Nanobody variants against a STAS domain protein

A methionine on a target loop sat in the middle of this site, with four side chains of the starting nanobody gathered around it. The target was a STAS domain-containing protein from Euryarchaeota. The structures and binding effects described here are plausible, but all were computed and none measured.

Target sequence: MDVEVREQDGAAIVTVEGRIDAASAEGLDEALTGVIGRGTKKVLINLEKAVYMSSSGLRVLLAKFKGLKREEGEMALCAPNADVYKVFTLAGVHEVFPIYMSMDEVFVETSPGRGRTIRFDEAD

Starting nanobody (VHH): QLQLVESGGGLVQAGGSLRLSCTASGSANVMGWFRQGPGKEREFVAVISWKSDITYYVDSVKGRFTISRDNAKNTLYLQMNSLKSEDTAVYYCAASKLASGRLAYWGKGTRVTVSS

Predicted starting complex, target first:
Amino acid sequence: MDVEVREQDGAAIVTVEGRIDAASAEGLDEALTGVIGRGTKKVLINLEKAVYMSSSGLRVLLAKFKGLKREEGEMALCAPNADVYKVFTLAGVHEVFPIYMSMDEVFVETSPGRGRTIRFDEAD
Amino acid sequence: QLQLVESGGGLVQAGGSLRLSCTASGSANVMGWFRQGPGKEREFVAVISWKSDITYYVDSVKGRFTISRDNAKNTLYLQMNSLKSEDTAVYYCAASKLASGRLAYWGKGTRVTVSS
Repeated sequence: MDVEVREQDGAAIVTVEGRIDAASAEGLDEALTGVIGRGTKKVLINLEKAVYMSSSGLRVLLAKFKGLKREEGEMALCAPNADVYKVFTLAGVHEVFPIYMSMDEVFVETSPGRGRTIRFDEAD
Repeated sequence: QLQLVESGGGLVQAGGSLRLSCTASGSANVMGWFRQGPGKEREFVAVISWKSDITYYVDSVKGRFTISRDNAKNTLYLQMNSLKSEDTAVYYCAASKLASGRLAYWGKGTRVTVSS
């Protein structure tokens, strides 16, 4: 499992590649702790390169989600594959977490000609 | 508030077909079908993104069920072919109005019974 972090529009985009299993869940936890510890309040988890999600990995995401919400921050998931999405539905995550089905859906145009920004679970 | 009304359920023999419909009272960004069989937990069946046309299916229905939509009518469909007794369930439509696919709106369900 590889993790890449980049900053955009006041948010941290955490890209996860490979398998998020029991062996790698601690690494995901450490990466997110580092991002949040630097004061980042908005975290997007990019799952487009993730092939597998274990219950251990899911527990890390849920814990960070709850922690961010207490600090008036936000977390969203993006671009899971069908197998990862199934795991989310078994845990009820699909009813609680913001989950974008593609990276294109994450971005919204702020005004004509102004470019695009990352949106977290705002009503249209 | 988004309202979802399912229809198309009924009694059908194994090997038969049904088409479920779900009409939404307004636009949605993600919609899907879930089902709850007798004595079972509600389970994921299929979901579709309105924007990207990305579809997901649970393995047990792949090749037999097809999720589709009609944007002009705000209507979601589930074409169910080669039905088996294990497909017997109440089928629920679910939707999100958010750019994120958080499924916050649920219909009352439509019952599908597959007899042998």

Numbering runs sequentially along each chain and follows no antibody scheme. The methionine was target M101, met by binder V30, S49, I54 and Y56. Binder framework residues F34, F44 and V47 covered target Y85, T89 and H94, while the CDR3 loop ran alongside target H94 to Y100. Each design was made from the best one so far, the baseline.

1. The S100N and L103N double mutant was predicted to perform far worse against the target than the starting baseline. In CDR3, S100 had rested on target P98 and Y100 and hydrogen-bonded to D121, while L103 had shared a backbone hydrogen bond with target H94. The variant could not be placed reliably, and this design alone could not apportion the blame.

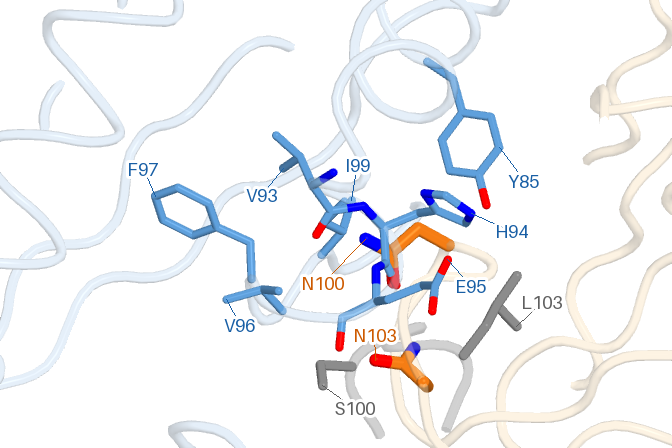
S100N and L103N laid onto the earlier pose, with old side chains gray, new ones orange and target residues, including H94, E95 and I99, blue. Only one of the repeated predictions is pictured each time, with dashes for its possible hydrogen bonds; the text counts only contacts that most of the models share.

2. Predicted binding after A99P remained comparable, and the baseline was kept. The binder's alanine had only grazed target Y100, whereas proline lay against both Y100 and R119. However, binder R102 lost its salt bridge to target D121, so gain and loss may have cancelled.

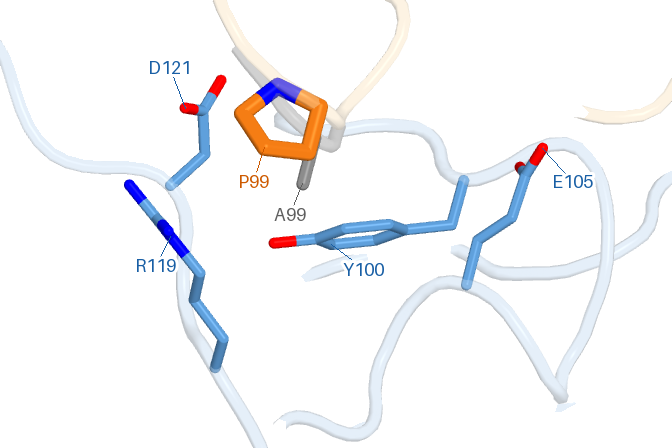
A99P with target Y100, E105, R119 and D121.

3. With L98I and R102H, computed binding went down sharply. Binder L98 had leaned on target D121 and A123, and binder R102 had stretched across target E95, V96 and F97 while pairing with D121. No dependable pose emerged. A shorter, mostly neutral histidine would plausibly suit this acidic patch less well, but the two mutations were not separated.

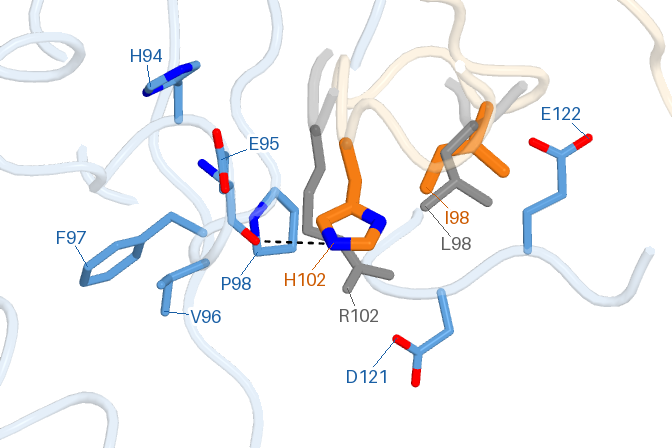
L98I and R102H with target E95, V96, F97 and D121.

4. Modelled with the target, the S49M variant seemed a much weaker binder. The binder's serine had touched target M101 and hydrogen-bonded to E105. Methionine is bulkier and cannot donate that bond, which may be why the model found no convincing fit.

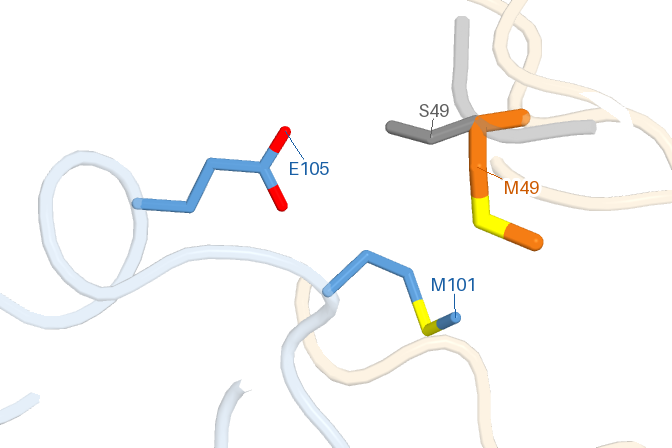
S49M beside target M101 and E105.

5. For N29D, predicted affinity fell far below the baseline. Binder N29, in CDR1, had merely brushed target D124, and the variant's position was uncertain. So slight a contact explains little, although a new negative charge could well be repelled by this acidic part of the target.

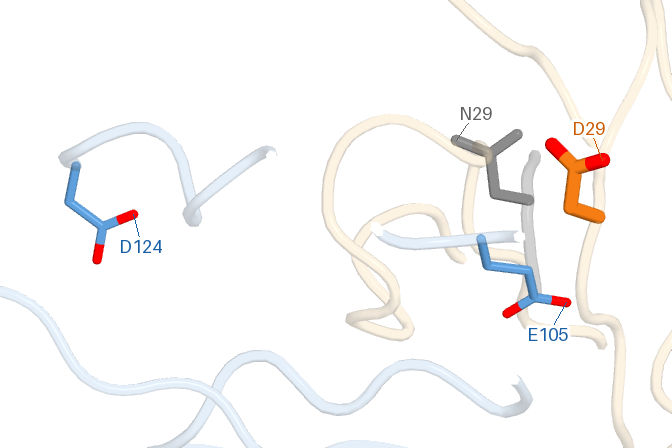
N29D with target E105 and D124.

6. The S49N variant performed better in the prediction and became the baseline. Like serine, the binder's asparagine lay against target M101 and hydrogen-bonded to E105, so the contacts do not explain the gain. Its amide may have reached the carboxylate with better geometry. Taken with S49M, this suggested a preference for a compact hydrogen-bond donor.

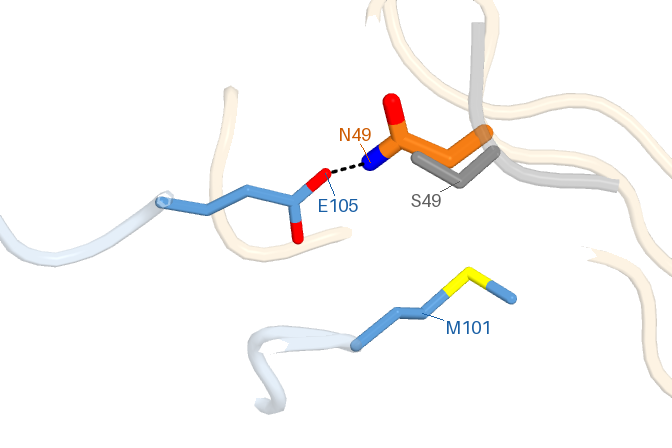
S49N beside target M101 and E105.

7. Modelled binding deteriorated greatly after R102L. In the new baseline, binder R102 had contacted target E95 and V96, hydrogen-bonded to the V96 backbone and formed a salt bridge with D121. Leucine offers only hydrocarbon, and the variant had no reliable pose. The arginine's charge and hydrogen bonding were probably what mattered.

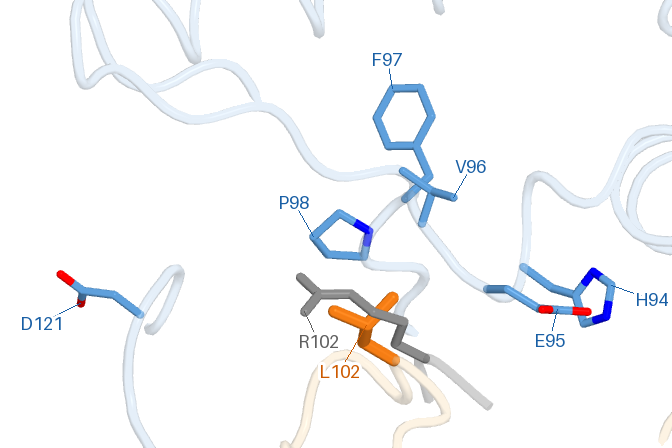
R102L with target E95, V96, F97 and D121.

8. With K97M, expected binding stayed put, and the mutation was not carried forward. The binder's lysine had scarcely reached target D124, and methionine made no lasting contact. A salt bridge appeared elsewhere, between binder R42 and target E95, without evident net benefit.

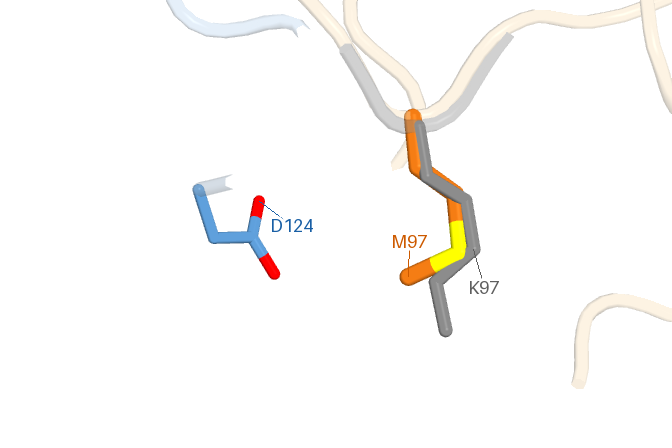
K97M with target D124.

9. In the modelled complex, the R102P and L103G variant appeared a far weaker binder. It could not be docked with confidence. Proline removed the binder side chain that had paired with target D121, and glycine may have loosened the backbone that had bonded to target H94. Either could have done the damage.

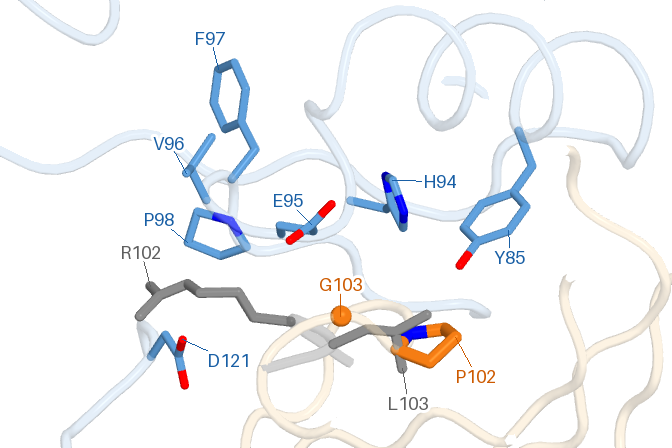
R102P and L103G laid onto the earlier pose, with target H94, E95, V96 and D121.

10. For S100I, computed affinity fell relative to the baseline. The binder's isoleucine kept a backbone hydrogen bond to target I99, but nestled against Y85, I99 and M101 instead of P98 and Y100, and the serine's bond to D121 was gone. Other contacts shifted too: binder D59 gained a salt bridge to target K86, while binder F44, V47 and R102 lost touch with target K86, Y85 and E95, respectively. The new contacts apparently did not repay the losses.

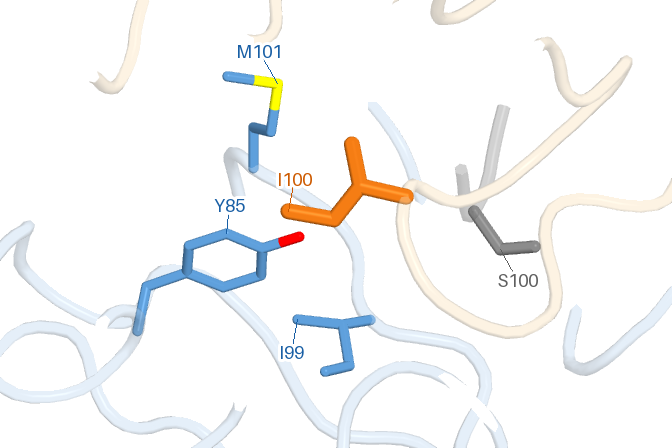
S100I, with the old binder laid onto the new pose, near target Y85, I99 and M101.

11. L103N on its own was predicted to perform far worse than the baseline. The binder's leucine had both lain against target H94 and bonded to it through the backbone, and no trustworthy pose remained without it. Asparagine has the same backbone groups, so the nonpolar side chain probably helped seat this stretch of CDR3. This mutation might have been enough to account for design 1.

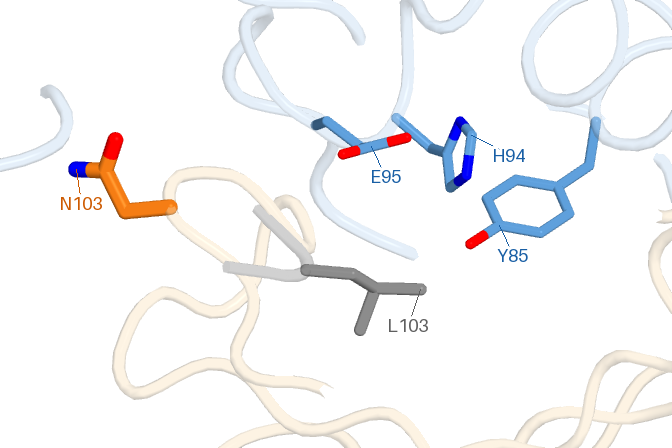
L103N laid onto the earlier pose, with target Y85, H94 and E95.

12. Predicted binding deteriorated severely after Y56S. The binder's tyrosine had fitted among target P80, A82, Y85 and M101 and hydrogen-bonded to the P80 backbone. The variant found no settled placement. Serine keeps a hydroxyl, but presumably lacked the reach and ring surface to fill that space.

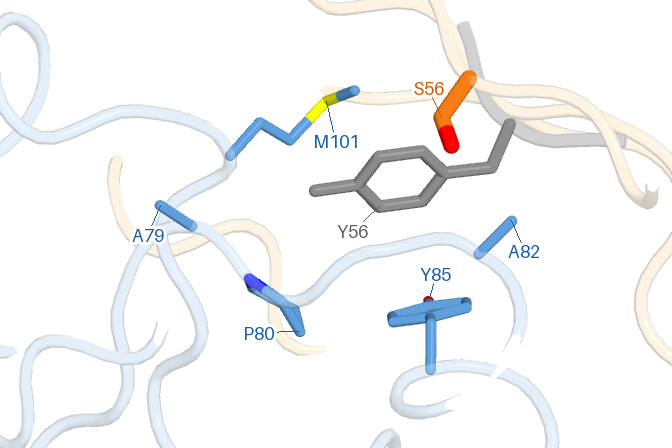
Y56S with target P80, A82, Y85 and M101.

13. With A99N and G101H, computed binding went up, and both entered the baseline. Binder G101 had hardly met the target, but histidine lay along target P98, I99 and Y100, paired backbones with I99, and bonded to D121 through both backbone and side chain. Binder S100 gave up its contacts with those first three residues, while binder R102 gained target F97, P98 and a salt bridge to D124. Binder N99 only skimmed target D121 and E122. The contacts pointed toward the histidine, but neither mutation was tested alone.

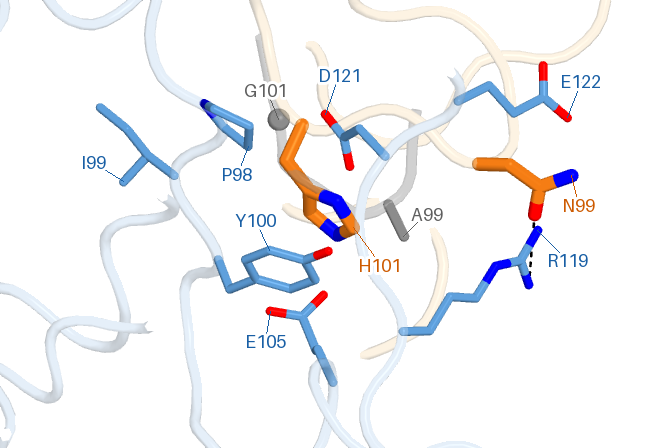
A99N and G101H with target P98, I99, Y100, D121 and E122.

14. Modelled in complex, the N99Y variant seemed a far weaker binder, and its pose was unresolved. The faint contacts of binder N99 with target D121 and E122 do not explain so large a drop. A bulky ring may have crowded the site or reshaped the loop.

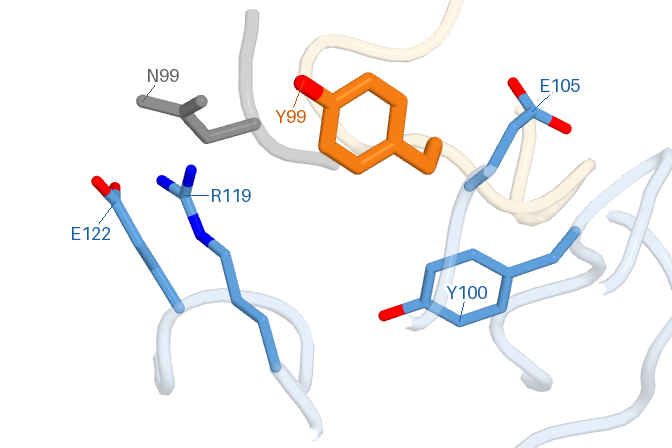
N99Y laid onto the earlier pose, with target Y100, R119 and E122.

15. For S52G, predicted affinity rose, and this design became the baseline. Binder S52, in CDR2, had bonded to target E105 at the start but by now held no persistent contact, and neither did glycine. Nearby, binder I54 gained contact with target S102, and binder Y56 added a hydrogen bond to the target M101 backbone. Glycine's freer backbone may have let these neighbours settle closer.

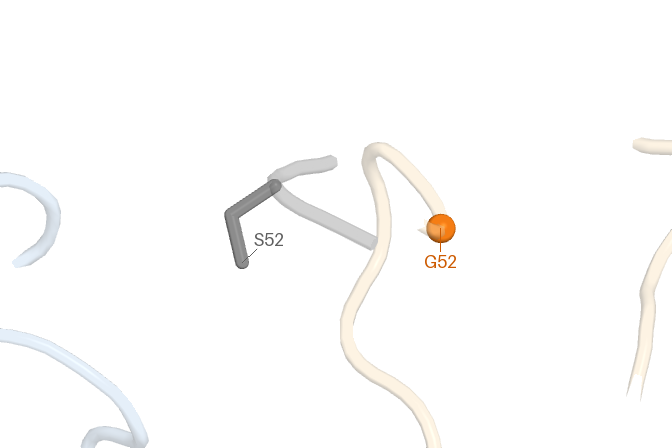
S52G, with the old binder laid onto the new pose and no target residue near enough to draw.

16. Computed binding deteriorated steeply after N99P, and the baseline was kept. Binder N99 had by then been hydrogen-bonding to target E122. Proline turned to target Y100 and R119, as in design 2. Although binder V30 gained contact with target M101, binder H101 came away from target P98 and Y100, and binder Y56 lost its bond to target M101. Proline had been tolerated in place of alanine, so its cost here probably reflected the lost asparagine bond and a poorer fit with the remodelled loop.

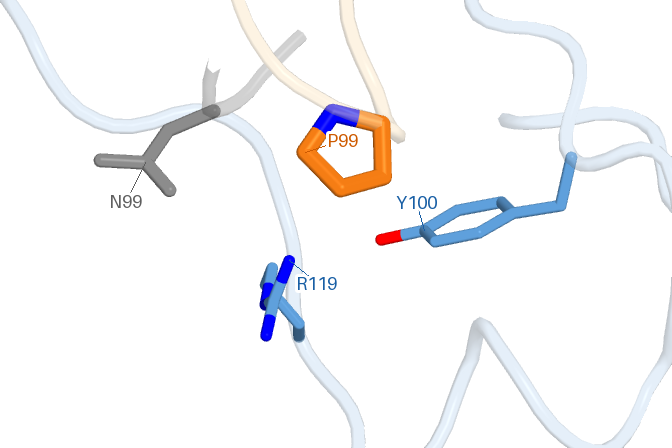
N99P, with the old binder laid onto the new pose, near target Y100 and R119.

The best of the series was design 15, carrying S49N, S52G, A99N and G101H. It was predicted to bind far better than the starting nanobody, with a confidently modelled interface.

Final sequence: QLQLVESGGGLVQAGGSLRLSCTASGSANVMGWFRQGPGKEREFVAVINWKGDITYYVDSVKGRFTISRDNAKNTLYLQMNSLKSEDTAVYYCAASKLNSHRLAYWGKGTRVTVSS

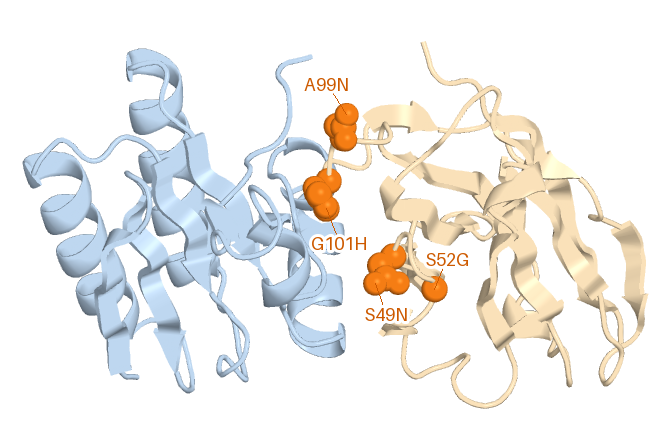
The final complex, with the target pale blue, the binder pale orange and side chains that differ from the start as orange spheres.

The predictions favored a binder that covered the target's nonpolar patches and met its acidic residues with hydrogen-bond donors or positive charge. Around target Y85 and M101, that meant a tyrosine at binder position 56, a compact donor at 49 (asparagine did best) facing target E105, and glycine at binder position 52. Binder F34, F44, V47, I54 and W106 supplied further packing, though none was varied.

In CDR3, the predictions favored asparagine at 99 together with histidine at 101, a small polar serine at 100, arginine at 102 and nonpolar leucine at 103. These followed the target from H94 to Y100 and reached its acidic tail at D121, E122 and D124. They disfavored an acid at binder position 29, hydrophobic replacements at 49, 100 or 102, a small side chain at 56, a polar one at 103, and tyrosine or proline at 99 once the loop carried H101.